# Shaping a helical minibinder against a Streptomyces WYL domain protein

A tryptophan on one of the target's strands marks this site, which extends across a short loop to a neighbouring helical patch. The target was a WYL domain-containing protein from Streptomyces, possibly just one domain of it, and the binder was a 63-residue minibinder that met it with two helices.

Target sequence: MLSVLAAACRDHEIVTFGYATRRGAPGSRRVEPHSLVPAAGRWYLVAHDTRANDWRIYRLDRMTGPAPTGHRVPARTLPAPDPAAFVATKIATAPARYRAVATVHAPAVAVLARTQGLPERVIPIDEATCTVDLSGGSLARIAQLVVALAADYTLDADPEVVGYLRAAAERTLRRTQPVGDSRPEPGHGDVNG

Starting binder: MTEEEREKRQARKYYRELKRYRRQLREFLRLIGGRHPDLRRMAERELRRTERLMRSAERFLRR

The predicted pose of the binder on its target:
Amino acid sequence: MLSVLAAACRDHEIVTFGYATRRGAPGSRRVEPHSLVPAAGRWYLVAHDTRANDWRIYRLDRMTGPAPTGHRVPARTLPAPDPAAFVATKIATAPARYRAVATVHAPAVAVLARTQGLPERVIPIDEATCTVDLSGGSLARIAQLVVALAADYTLDADPEVVGYLRAAAERTLRRTQPVGDSRPEPGHGDVNG
Amino acid sequence: MTEEEREKRQARKYYRELKRYRRQLREFLRLIGGRHPDLRRMAERELRRTERLMRSAERFLRR
Repeated sequence: MLSVLAAACRDHEIVTFGYATRRGAPGSRRVEPHSLVPAAGRWYLVAHDTRANDWRIYRLDRMTGPAPTGHRVPARTLPAPDPAAFVATKIATAPARYRAVATVHAPAVAVLARTQGLPERVIPIDEATCTVDLSGGSLARIAQLVVALAADYTLDADPEVVGYLRAAAERTLRRTQPVGDSRPEPGHGDVNG
Repeated sequence: MTEEEREKRQARKYYRELKRYRRQLREFLRLIGGRHPDLRRMAERELRRTERLMRSAERFLRR
């Protein structure tokens, strides 16, 4: 796959491929390839999509059957200083319904293992700390990932995410009390347990 | 399977993916040669990061 796309980028040759998105069935794409860019453990194709008439990035691990068309076109100017900058901007500005980023007191490899997440979402700070981008379309899934961190963290997230996490934590505390042990509702002071 | 065993299993999977990515980065650097200095710098940074993560994974798996 990498060498086929690299040759198409070099030769300015239109390529077709199947492409899986998060929300839809796989669809065929027809693009003017520009550059291959490795970023955060993933490969991206920078290309001009002929149907959308716009620049896009495509993850290689979501592609099926990339095929050159034999149709070469004049090189198209990228609307960015370089392809690496274009990819970085697209990743950083990708829309997610709920934003959540954690700074975690655990090694990046442990966080990846615990969350079974994407390598591009985890950035090491040092051997013992990292950041993880937990952003997504499901509050329940974000909450699962936060619990899975199993380490101290600080969270920079949308108020809806914070509210969901606090409500889930409160419910957990209420529902894991020993049988036959009920605490009165807290007033303005401390409650003995 | 214990929680620790499950974590180590996932870390081994991740380590194999890092090895594949390192191999691909080395191939990419060879393919572009001296061309595309911005992409070369990016791929070299990715390679150093990948190698650092591989060492971290090795230490984690030895615990």

All structures and outcomes here were computed from predicted interfaces, not measured. Each design was made from the best one so far, the parent sequence, and compared with it.

## 1. E7→P and L25→M

In the binder's first helix, E7 formed a salt bridge with target R114, and L25 rested against target P38 and W43. Predicted binding was reduced by this pair of swaps. No reliable complex emerged. Proline removes the charge and can distort a helix, but methionine may have contributed too.

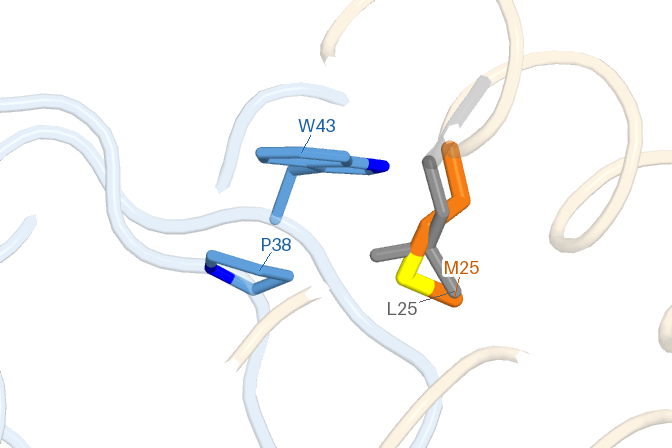
L25→M beside target P38 and W43, with the old side chain gray, the new one orange and target residues blue. Here and below, any dashes link polar atoms that lie close in one sampled model; only those that persist from model to model count as bonds in the text.

## 2. E7→A and L39→K

This design changed the binder's salt-bridging E7 along with L39, a second-helix residue touching target P83. It was inferior by the score and could not be placed with confidence. Losing the ion pair and putting a charge on a nonpolar contact were both plausible costs.

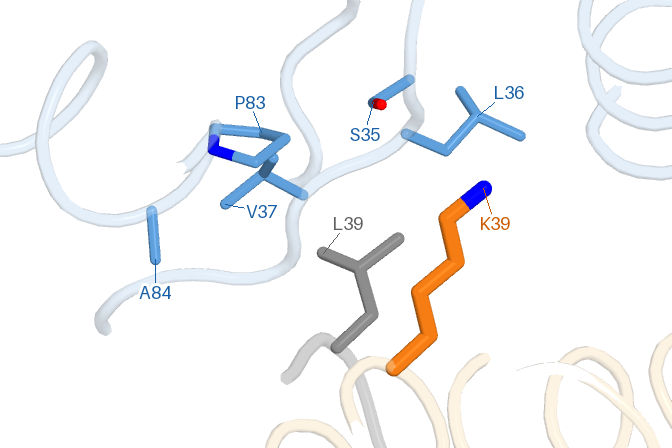
L39→K near target V37, P83 and A84.

## 3. Y21→K

Binder Y21, in the first helix, lay against target P38, G41 and W43 and hydrogen-bonded to the G41 backbone. With lysine there, predicted affinity decreased. The binding geometry became uncertain, probably because a flexible, charged chain could not replace the ring's broad surface.

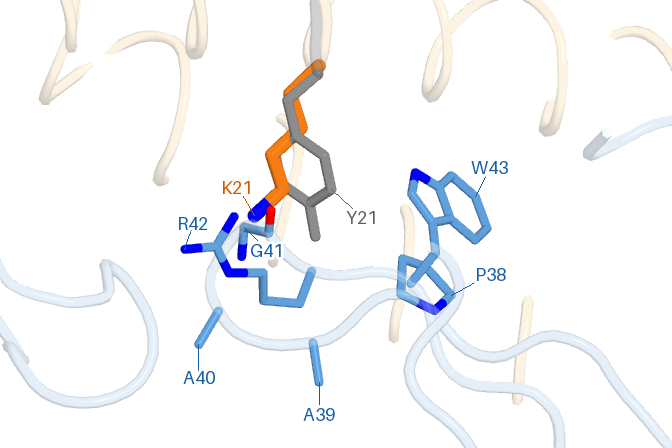
Y21→K, laid onto the earlier pose, beside target P38, G41 and W43.

## 4. E46→D and L53→I

On the binder's second helix, E46 touched target P38 and A39 and hydrogen-bonded to the backbone of A40 and G41, while L53 met target P124. Together the swaps were predicted to be damaging. No dependable pose remained. Aspartate may have fallen short of the loop, or isoleucine's branching may have fitted poorly.

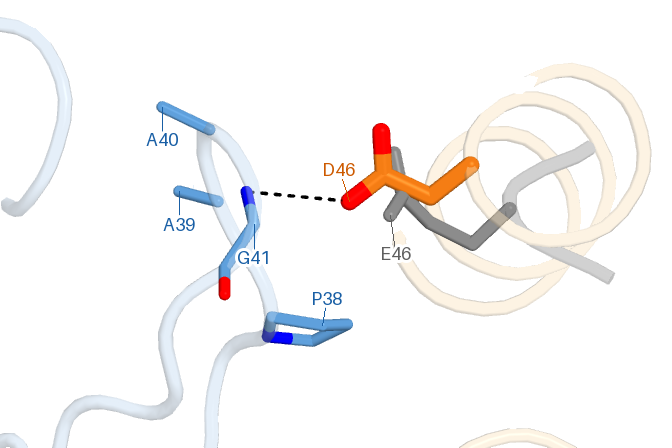
E46→D at the target segment from P38 to G41.

## 5. Y14→S and L18→F

Binder Y14 contacted target V109, L112 and P119, whereas L18, a turn along the first helix, had no consistent partner. Predicted binding improved, and this became the parent sequence. S14 made no lasting contact, but F18 reached target P119. Aromatic rings pair well with proline, which may have outweighed the loss of tyrosine.

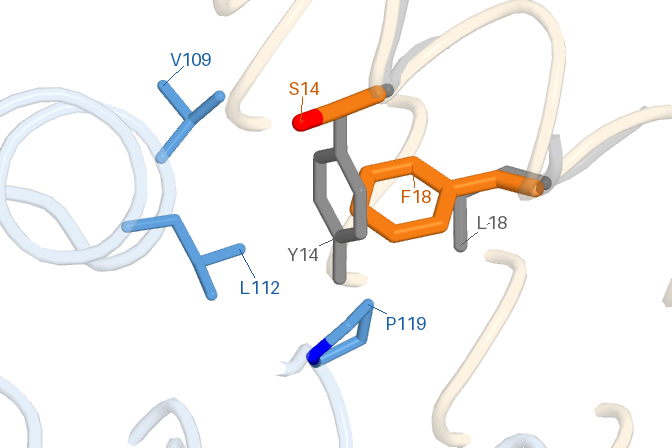
Y14→S and L18→F near target V109, L112 and P119.

## 6. S14→Y

Tyrosine returned in place of binder S14, which had no stable hold on the target. Predicted affinity increased greatly, and the design was carried forward. Y14 now nestled among target L112, A113, Q116 and P119 and hydrogen-bonded to the backbone of L112 and G117, apparently using both ring and hydroxyl. This sequence differed from the start only by L18→F, so phenylalanine earned credit of its own.

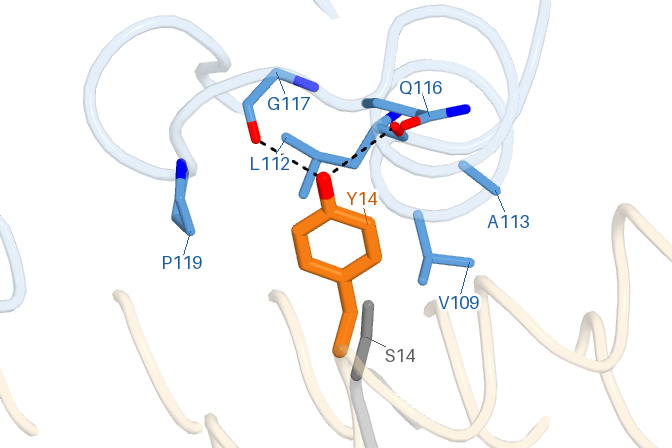
S14→Y among target L112, A113, Q116, G117 and P119.

## 7. Q24→D and S56→G

Binder Q24, in the first helix, lay against target W43 and hydrogen-bonded to it. S56, in the second, only grazed target P107, A108, V109 and E127. The swaps were predicted to be tolerated, with essentially no change, and the parent sequence stayed. D24 lost the hydrogen bond but touched target L2 as well as W43, and G56 remained marginal. Binder A11 and F18 picked up target V109 and L112 respectively, so gains and losses may have balanced.

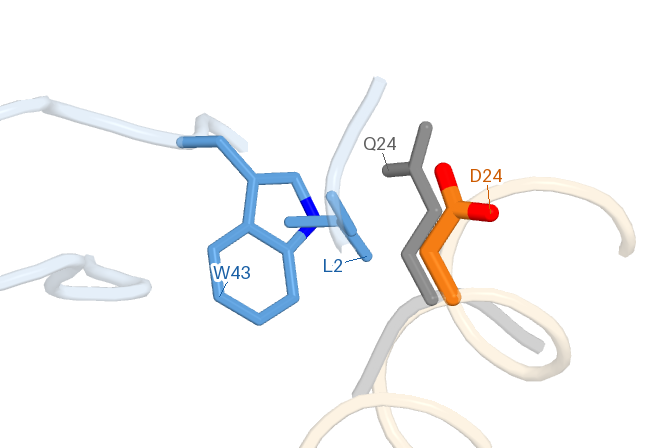
Q24→D beside target L2 and W43.

## 8. E7→D and A43→K

Binder E7 leaned on target R114 and paired with its charge, while binder A43, in the second helix, just brushed target P38. This design was far inferior by the score. Its placement was unreliable. A shorter acid could have weakened the ion pair, or lysine could have crowded the interface.

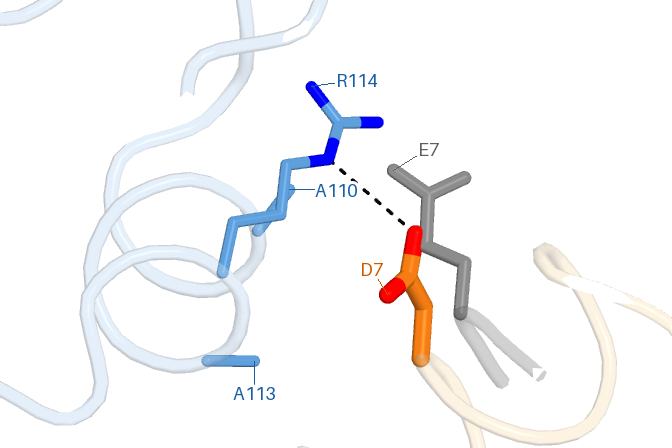
E7→D near target A110, A113 and R114.

## 9. A11→W

Binder A11, in the first helix, made only glancing contact with target V109 and A113. Tryptophan was predicted to be severely damaging. No convincing complex formed, suggesting that there was too little room against the target helix for so large a ring.

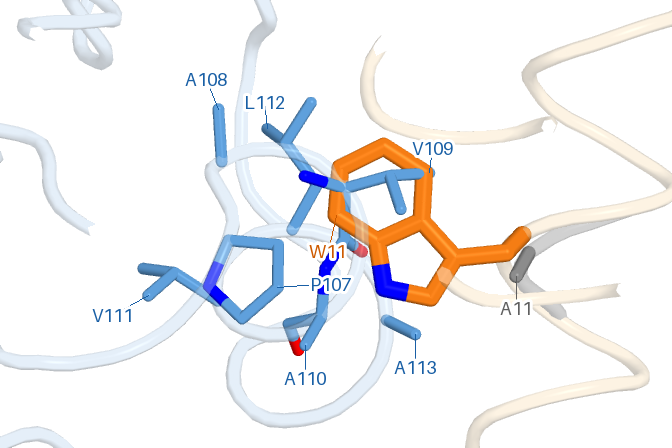
A11→W, laid onto the earlier pose, near target V109 and A113.

## 10. E7→D and L39→E

In the parent sequence, E7 paired with target R114 and L39 sat against target V37 and P83. Predicted affinity fell steeply. D7 kept the salt bridge, though not the close packing, and E39 exchanged its nonpolar contacts for a hydrogen bond to target S35. A charge on this hydrophobic patch was the likelier problem, but neither swap was tested alone.

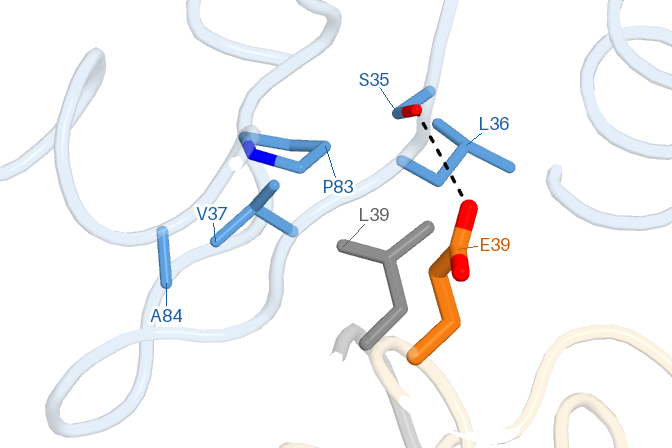
L39→E near target S35, V37 and P83.

## 11. Q24→W and F60→I

Binder Q24 was hydrogen-bonded to target W43, and F60, near the end of the second helix, covered target V109 and A110. Predicted binding was greatly reduced. The model found no trustworthy arrangement, perhaps from excess bulk at binder position 24, lost aromatic surface at 60, or both.

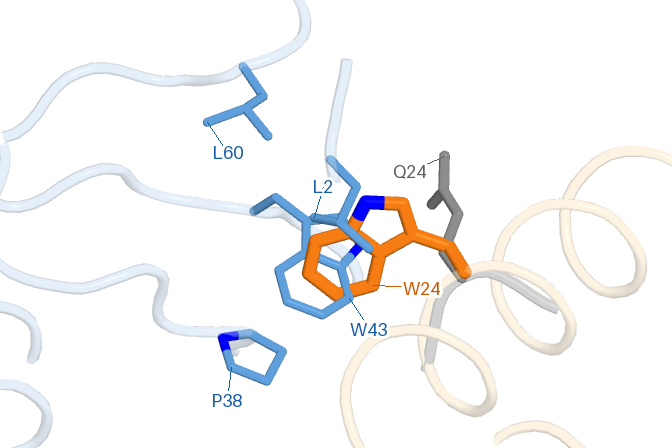
Q24→W, laid onto the earlier pose, near target L2, P38 and W43.

## 12. E7→Y and Y14→F

These swaps replaced the binder's acid facing target R114 and the tyrosine bonded to the target backbone at L112 and G117. By the score, the design was much inferior. Y7 touched target A113 and R114 without a salt bridge, F14 retained only target L112, and binder F60 lost target V109. The missing hydroxyl may have unseated the ring, although the lost charge could also have mattered.

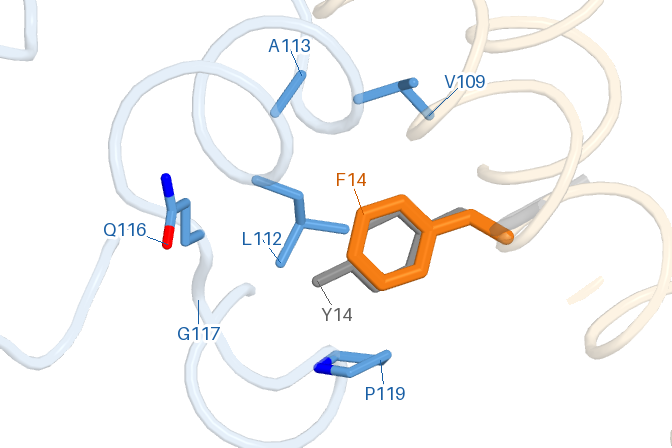
Y14→F among target L112, A113, Q116, G117 and P119.

## 13. Y21→R

Binder Y21 rested on target G41 and W43, with a hydrogen bond to the G41 backbone. Arginine brought a large decrease in predicted affinity. R21 instead met target P119 and formed a salt bridge with target E120. Binder F18 gained target L112, but Q24 lost target W43 and F28 lost target P38. As with lysine, a long cation seemed a poor substitute for the ring, even with a new ion pair.

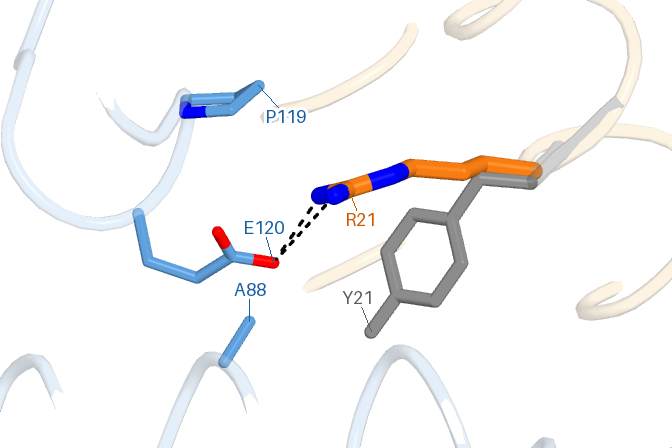
Y21→R near target A88, P119 and E120, with the old binder laid onto the new pose.

## 14. Q24→R

Arginine alone replaced binder Q24, the hydrogen-bonding partner of target W43. The swap was predicted to be highly damaging. No credible pose was left to explain why. Arginine often stacks well on tryptophan, but its length or charge may have been unsuitable here.

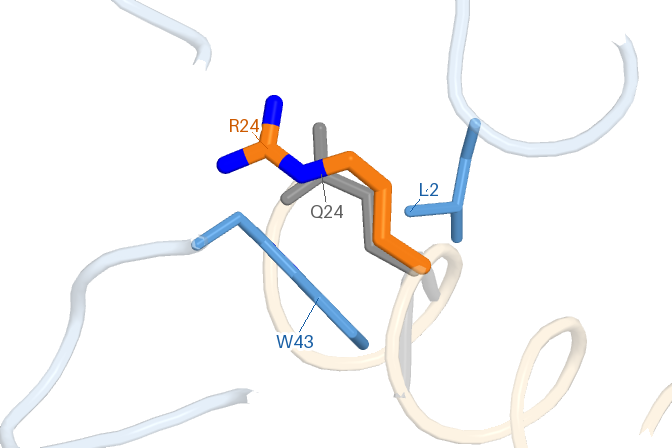
Q24→R, laid onto the earlier pose, beside target L2 and W43.

## 15. F18→L and L25→P

Binder F18 touched target P119, and L25 lay against target P38 and W43. Predicted binding dropped sharply. The complex was poorly defined. Leucine undid an earlier gain, and proline probably disrupted the binder's first helix where it crossed the target tryptophan.

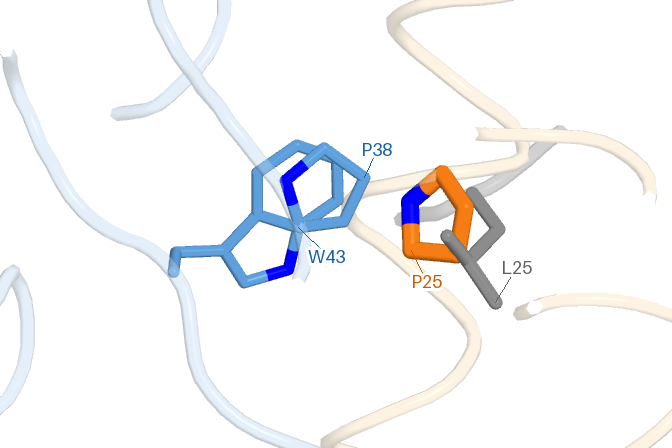
L25→P, laid onto the earlier pose, beside target P38 and W43.

## 16. Q24→E and R49→H

Binder Q24 touched and hydrogen-bonded to target W43, while R49, in the second helix, bonded to the target backbone at P119 and V122. The pair was predicted to be advantageous and was kept. E24 preserved both interactions with W43 and added target L2, while H49 retained the V122 bond. Binder A11 gained target V109, L53 reached target P119 and S56 bonded to the backbone of target A108, although Y21 lost its bond to target G41. Glutamate has the reach that aspartate lacked, and histidine may have allowed a closer approach, but their contributions could not be separated.

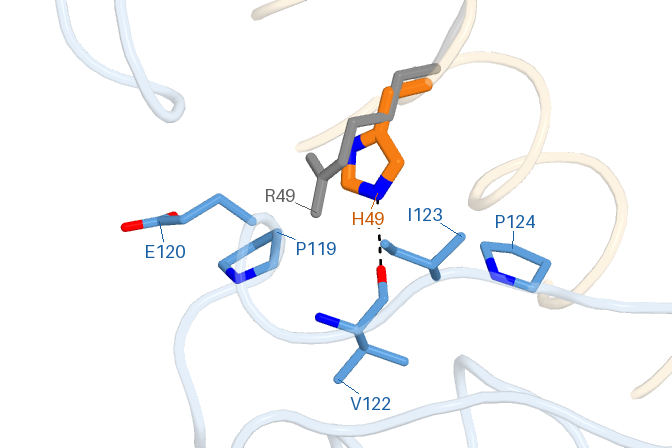
R49→H near target P119, V122 and P124.

## What the target asks of a binder

The best design was the sixteenth, carrying L18→F, Q24→E and R49→H. It was far superior to the start by the score, with a confidently predicted interface.

Final binder: MTEEEREKRQARKYYREFKRYRRELREFLRLIGGRHPDLRRMAERELRHTERLMRSAERFLRR

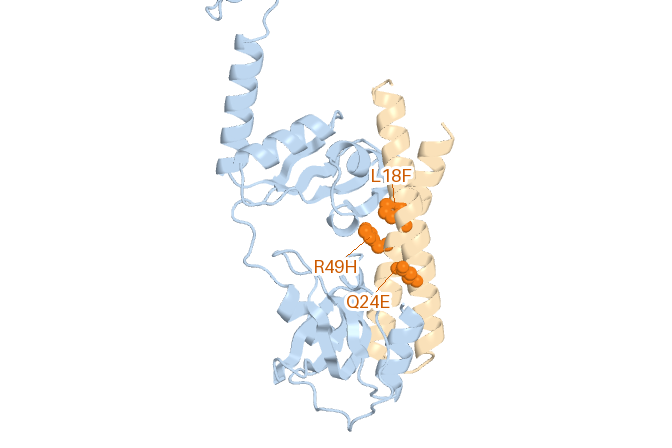
The final complex, with the target pale blue, the binder pale orange and side chains changed from the start as orange spheres.

The predictions favor aromatic residues along the binder's first helix: tyrosine at 14 for both packing and backbone hydrogen bonds, phenylalanine at 18 against target P119, and tyrosine at 21 against target G41 and W43. Binder position 24 suited glutamate or glutamine, which could hydrogen-bond to that tryptophan, and position 11 was better left small.

With less certainty, since they changed only in pairs, the predictions favor binder E7 for target R114, E46 and H49 for the target backbone, and hydrophobic L25, L39, L53 and F60. They argue against long cations at binder positions 21 and 24 and bulk at 11, and more tentatively against charge at 39 and proline within the first helix.